The target is a type II toxin-antitoxin system RelE/ParE family toxin from Methylosinus.

Target sequence: MVSPRNRHNEARCADRAPQQENRPLNVPVLWQDQAIADLDRILDYIERESPQGALTMARAIREGADVLLSEYSKIGRRGRVAGTRELVITRTPFVLVYRLRRSPQRVEILRLLHGAQKWPSEKKRR

Starting binder sequence: DLEEFFEELPPEIQREIKRKLKKKSPKALEILEKVLKGEKPKSEEEQQNLGEAVGLMIYYKIKQNQ

The two are predicted to dock like this:
Amino acid sequence: MVSPRNRHNEARCADRAPQQENRPLNVPVLWQDQAIADLDRILDYIERESPQGALTMARAIREGADVLLSEYSKIGRRGRVAGTRELVITRTPFVLVYRLRRSPQRVEILRLLHGAQKWPSEKKRR
Amino acid sequence: DLEEFFEELPPEIQREIKRKLKKKSPKALEILEKVLKGEKPKSEEEQQNLGEAVGLMIYYKIKQNQ
């Protein structure tokens, strides 16, 4: 029988944030399937030359996006596709494409593009 | 949060980020320093200027972990 009901860190967190609530400070950041696939494709490309570099880059991109877009969702410029925003990772060829959603409020990461990639895709079969 | 993300970078990297922003994107440095003091961006334009600092922060996070 397991009932580890102890001190409630959750209750303390809730008490710590009774501030102004006009806007949530941290909205969820959700990576859509295509963005995950984009990340995997980029990692596969880099991994051939540096497997460890690919893993550390993936972690830095995920961590940075999750933390920073959660707090400041409008740091990306309005994107080429209506309704999207783009955050350039400076000094790299990478661009995060995302959108802001409501009901519930969230950031949805749509794509992670390498600078030479075409997006949105033109008419093609594959 | 952004302050923690920036503060976890080595101090020399923190200085390098500020130095590059001062030269290339002074408005990005201005808003970064306000946010580090606990202020919030007042407009969408200020948030977009902060985005240049964010891009550099992610770049250096990549390099630090290589």

All structures and binding outcomes described here are computed predictions rather than measurements.

## Candidate 1

E44W+G55L+K61M is far less likely to bind than the starting design, by the model, and has no reliable placement on the target. In the binder's fourth helix, E44 forms salt bridges with target R78 and R85, G55 lies near target V88 to T90, and K61 touches target A60. Lost charge pairing or crowding at the glycine could be responsible. The starting design remains the baseline.

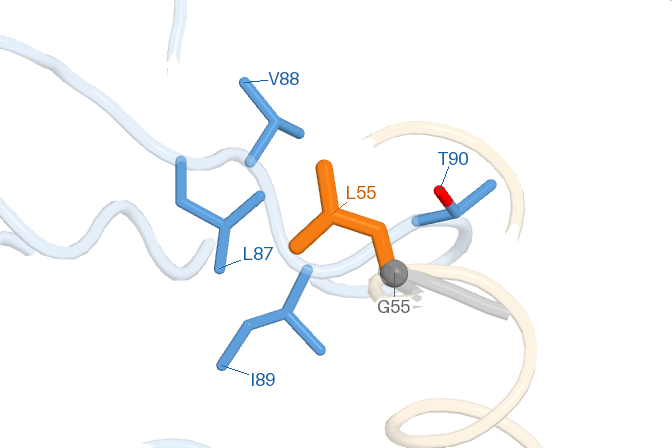
G55L laid onto the baseline pose near target L87 to T90, with the old side chain gray, the new one orange and target residues blue. Only one of the repeated predictions is pictured each time, with dashes for its possible hydrogen bonds; some don't hold up in repeat predictions, and the text doesn't count them.

## Candidate 2

With K40P+Q47Y, predicted binding is stronger, and both edits enter the baseline. Binder Q47 rests on target Y72 and K74 and hydrogen bonds to the K74 backbone. Tyrosine gives up that bond but extends the packing to I75, and binder G55 gains a backbone hydrogen bond with target T90. Loop position 40 makes no steady contact either way. The aromatic ring may cover this target loop better, though proline could also help by stiffening the binder.

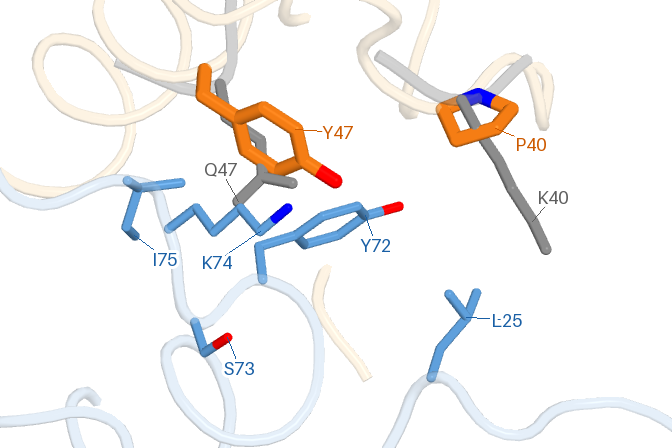
Q47Y and K40P, with target Y72, K74 and I75.

## Candidate 3

G51I+K61Y is computed to be highly unfavorable, leaving no dependable pose. Binder G51 only grazes target I75 and L87, and there may be no room for a branched side chain. Tyrosine also removes the salt bridge that binder K61 makes with target E63 in this baseline. Neither effect is isolated.

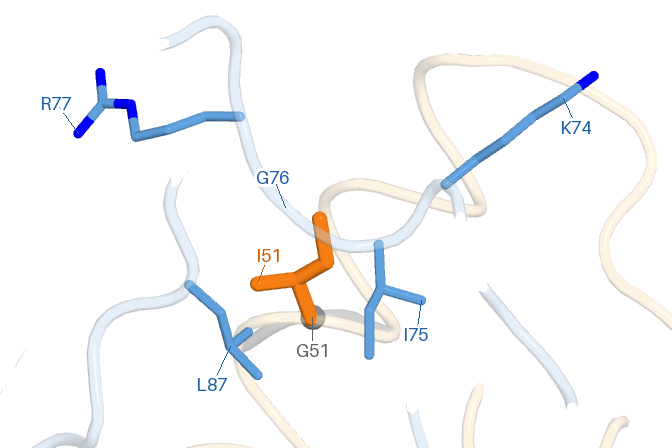
G51I laid onto the baseline pose, near target I75, G76 and L87.

## Candidate 4

D1I alone is expected to reduce affinity sharply. The binder's N-terminal aspartate sits near target E71, so removing its negative charge might seem helpful, yet the model can no longer place the binder with confidence. The contacts do not explain this.

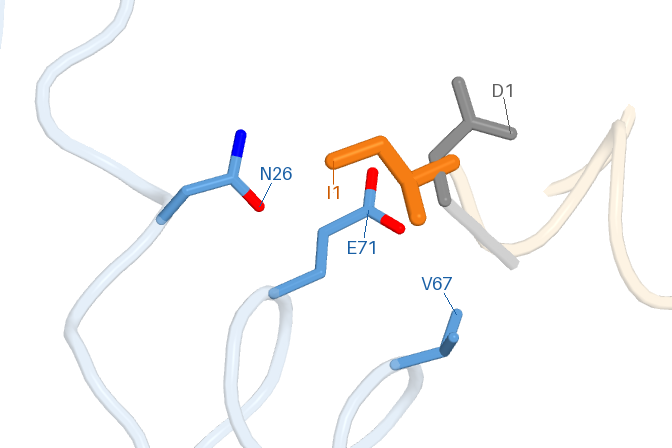
D1I laid onto the baseline pose, near target V67 and E71.

## Candidate 5

F5H+Y47L+L56I is far inferior by the score, and its pose is uncertain. Binder F5, in the first helix, lies on target E63, G64, V67 and L68, a largely nonpolar patch that probably suits histidine less. Leucine removes the ring at 47, and isoleucine reshapes the side chain that meets target T90 and R91. Any of these could loosen the fit.

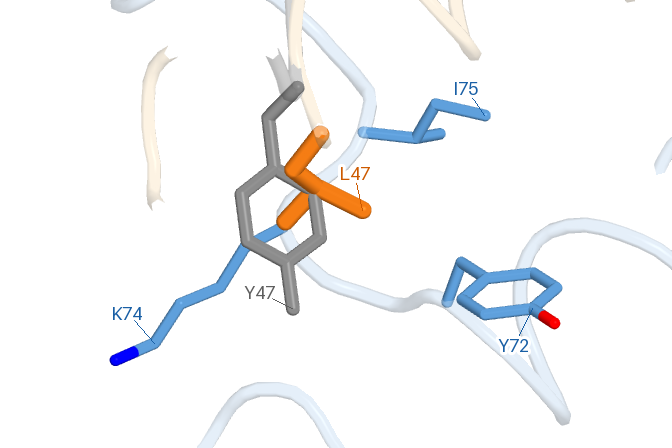
Y47L, with target Y72, K74 and I75.

## Candidate 6

Predicted binding is much weaker with D1V+K20A. Valine packs against target V67 and E71, and alanine in the binder's second helix removes a positive charge near target R91. New polar contacts appear too, while binder F5 loses touch with target E63. These mostly attractive changes do not account for the result, and the edits are dropped.

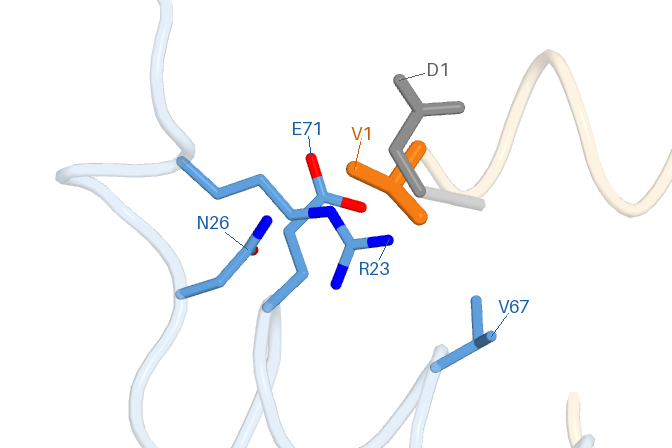
D1V, with target V67 and E71.

## Candidate 7

L50F+L56N is expected to reduce affinity greatly. Binder F50 meets the same target residues as leucine, Y72 and I75, so the added bulk reaches nothing new. N56 keeps target T90 but loses R91, and the backbone hydrogen bond from binder G55 to T90 disappears. The fourth helix may sit less snugly against that loop.

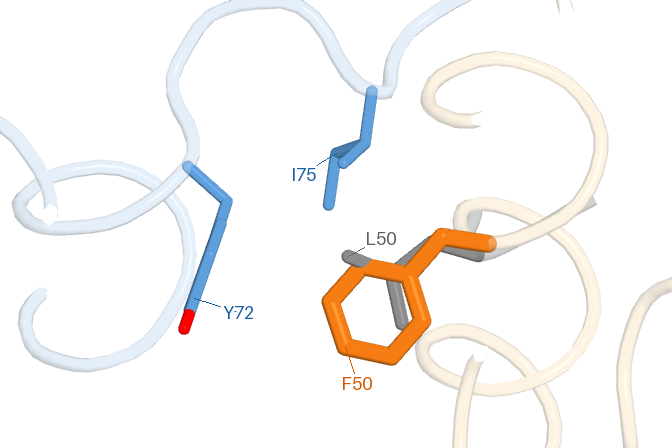
L50F, with target Y72 and I75.

## Candidate 8

The model finds E8R+V54E+Y59L much less likely to bind and gives it no trustworthy pose. Arginine at binder position 8 should relieve repulsion from target E63. However, V54E puts a charge against the hydrophobic target residues L68, I75 and L87, where shedding water would be costly. Y59L also removes the ring lying on target R91 and T92. Burying the charge is a plausible cause, though it is not tested alone.

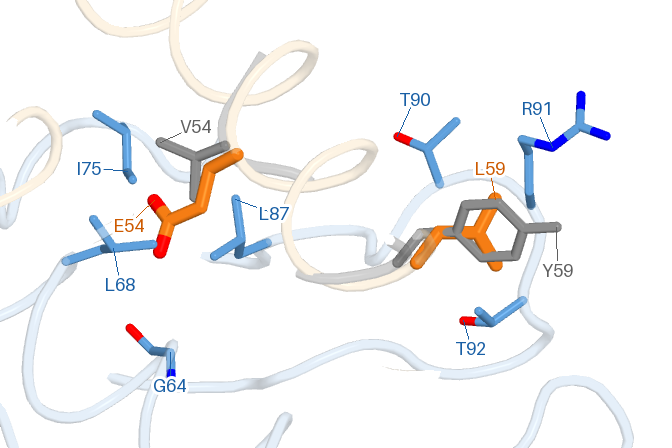
V54E and Y59L laid onto the baseline pose, near target L68, I75, L87, R91 and T92.

## Candidate 9

E44Q+Y47W+Y59K is computed to be very unfavorable, with no settled binding position. Glutamine cannot keep binder E44's salt bridge to target R85, tryptophan needs more room on the Y72 to I75 loop, and lysine brings a positive charge toward target R91. Each is a possible liability.

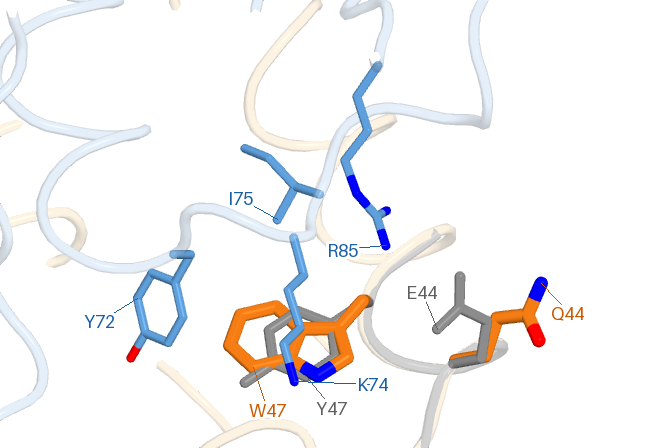
Y47W and E44Q laid onto the baseline pose, near target Y72, K74, I75 and R85.

## Candidate 10

For E8Q+E44P, predicted binding is far weaker. Neither new residue makes steady contact with the target. The repulsion between binder position 8 and target E63 goes, but so do the salt bridge to R85 and binder Q48's packing on target R77. Proline may also disturb the start of the fourth helix.

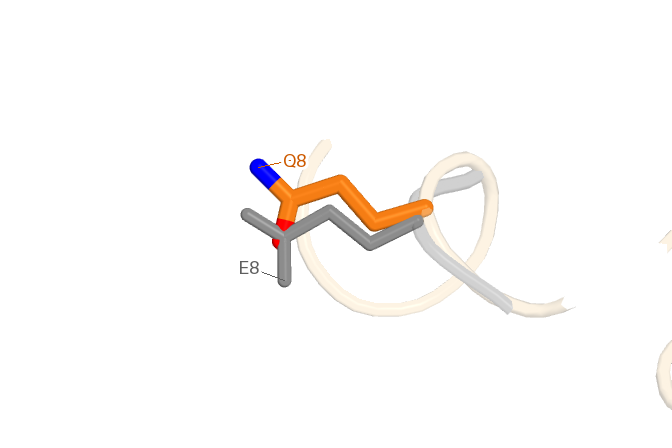
E8Q, with the old binder laid onto the new pose and no target residue close enough to draw.

## Candidate 11

I62M leaves predicted binding about the same. Near the end of the binder's fourth helix, isoleucine touches target M57 and A60, and the longer, flexible methionine also reaches I61, T92 and F94. Wider contact brings no clear gain here, so the baseline keeps I62.

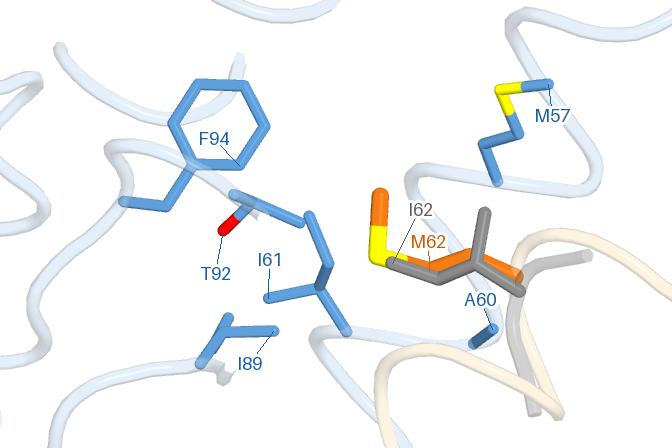
I62M, with target M57, A60, I61, T92 and F94.

## Candidate 12

L50I+E52I+I62R is much inferior by the score and cannot be placed confidently. L50I alters the shape pressed against target Y72 and I75, while E52I changes a residue that only brushes target T90. I62R brings a charge to the nonpolar surface of target M57 and A60, which may be costly, although the edits cannot be separated.

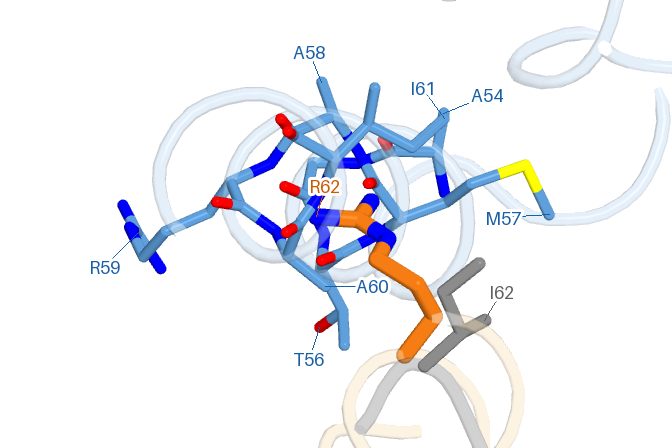
I62R laid onto the baseline pose, near target T56, M57, A60 and I61.

## Candidate 13

Y47I+L56T makes binding much less likely, by the model. Binder I47 keeps target K74 and I75 but loses Y72, and binder T56 scarcely reaches target T90. The salt bridge from binder E44 to target R85 also goes. The smaller side chains seem to cover both target loops less well.

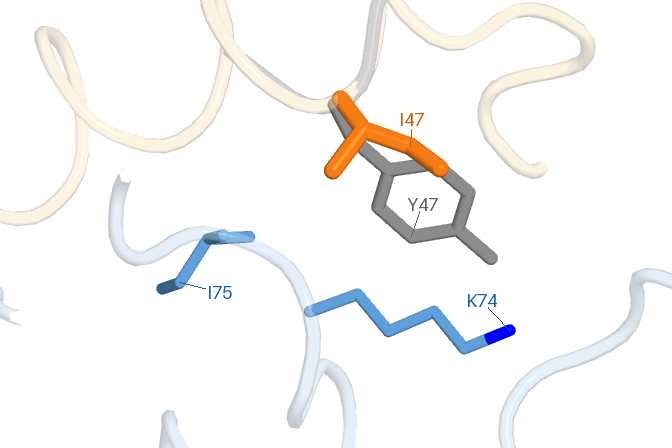
Y47I, with target K74 and I75 and the old binder laid onto the new pose.

## Candidate 14

L2E+E44K is expected to weaken affinity severely, and no convincing pose emerges. Binder L2 packs on target L68 and Y72, with its backbone hydrogen bonded to E71, so glutamate puts a negative charge on a hydrophobic patch beside another acid. E44K turns the attraction to target R85 into likely repulsion. Both look chemically mismatched.

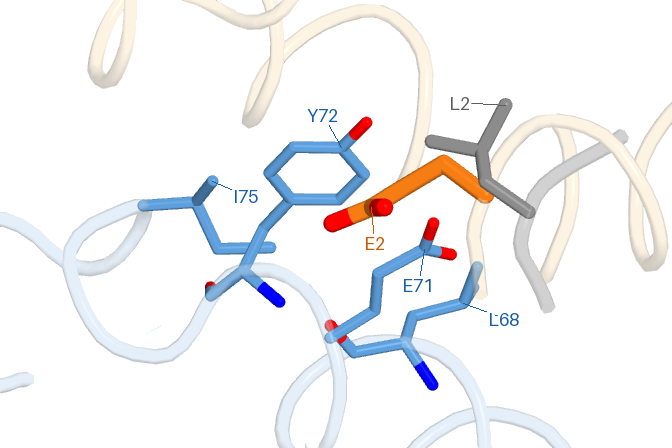
L2E laid onto the baseline pose, near target L68, E71 and Y72.

## Candidate 15

I62Q is computed to be favorable and joins the baseline. Binder Q62 packs on target T56 and M57, where isoleucine met M57 and A60, and binder I58 gains contact with target A60 and I61. Glutamine may let the helix settle closer, though being unbranched at its base cannot be the whole reason, since methionine gave no gain.

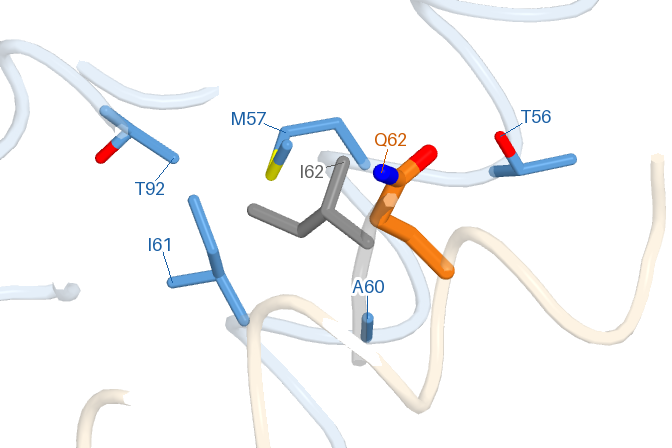
I62Q, with target T56, M57, A60 and I61.

## Candidate 16

With L56T+I58M, predicted binding is weaker. Binder T56 hydrogen bonds to target T90 but gives up leucine's packing on T90 and R91. Binder M58 keeps target I61, G64 and I89 while losing A60. The new hydrogen bond apparently does not repay the lost packing, and neither edit is kept.

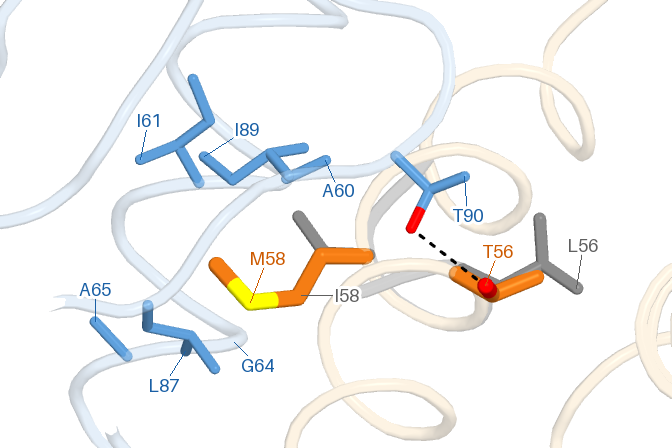
I58M and L56T, with target A60, I61, G64, I89 and T90.

## Candidate 17

D1S+V54A+Q62M is expected to enhance affinity and becomes the baseline. Serine removes the binder's negative charge near target E71, and alanine only skims target L68 and I75, where valine packed. Binder M62 reaches target M57, A60, I61, T92 and F94. Binder E44 regains its salt bridge to target R78, while I58 loses target A60 and I61. Methionine alone was neutral against isoleucine, so the gain may depend on the other edits or on their combination.

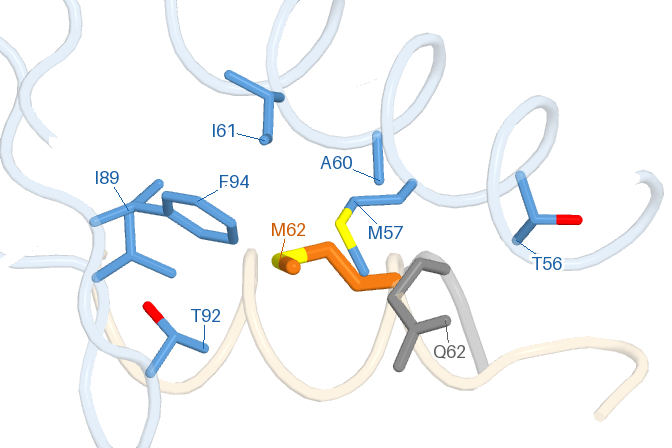
Q62M, with target M57, A60, I61, T92 and F94.

## Candidate 18

K61Y is inferior by the score and is not kept. Binder Y61 still touches target A60 and adds a hydrogen bond to E63, but binder M62 loses target T92 and F5 shifts from target E63 to V67. Lysine's charge may suit the neighborhood of E63 better. This milder loss, on a later baseline, suggests that G51I contributed to candidate 3's larger one.

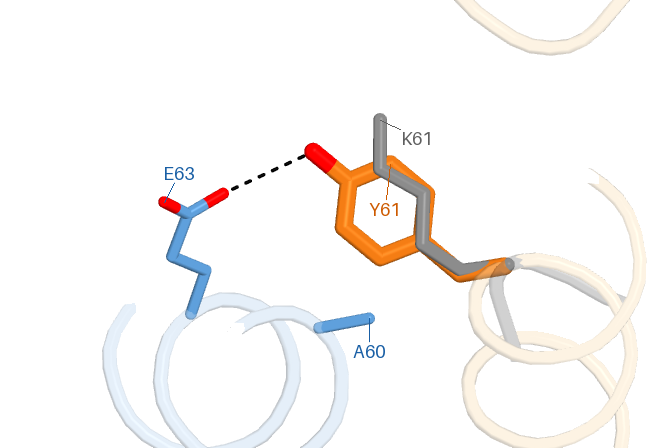
K61Y, with target A60 and E63.

## What the predictions favor

The best design is candidate 17, carrying D1S+K40P+Q47Y+V54A+I62M relative to the start. Its predicted binding is far stronger, and its interface is modelled with confidence.

Final binder sequence: SLEEFFEELPPEIQREIKRKLKKKSPKALEILEKVLKGEPPKSEEEYQNLGEAAGLMIYYKMKQNQ

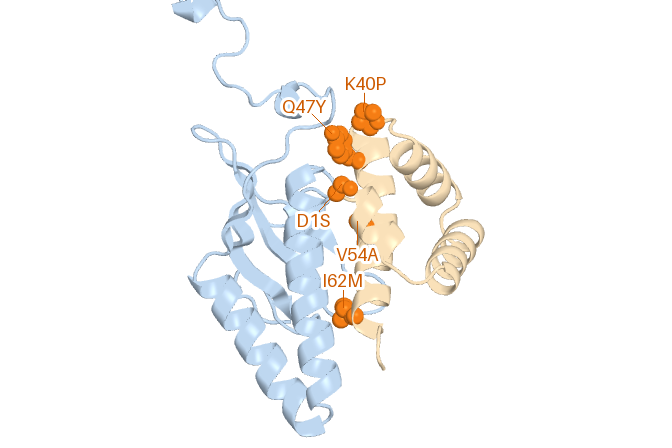
The whole final complex, with the target pale blue, the binder pale orange and side chains that differ from the start as orange spheres.

The predictions favor a largely hydrophobic binder face, built from the fourth helix with help from the first. Binder L2, F5, M57 and I58 gather around target L68. Binder Y47 and L50, supported by V35 and P41, cover target Y72 and its loop, while L56 and Y59 lie along target T90 to R91 and T92. At the edges, the favored design keeps an acid at 44 for target R78 and R85, and lysine at 61 near target E63. Position 62 accepts uncharged side chains, with glutamine or methionine in the better designs.

Small residues appear to suit binder positions 1, 51, 54 and 55: serine, glycine, alanine and glycine, the last bonding through its backbone to target T90. The predictions argue against branched hydrophobic residues at 1, bulk at either glycine, charges at 2, 54 or 62, and replacing E44, Y47 or L56. Most of these warnings come from combined edits, so they apply less surely to any single position.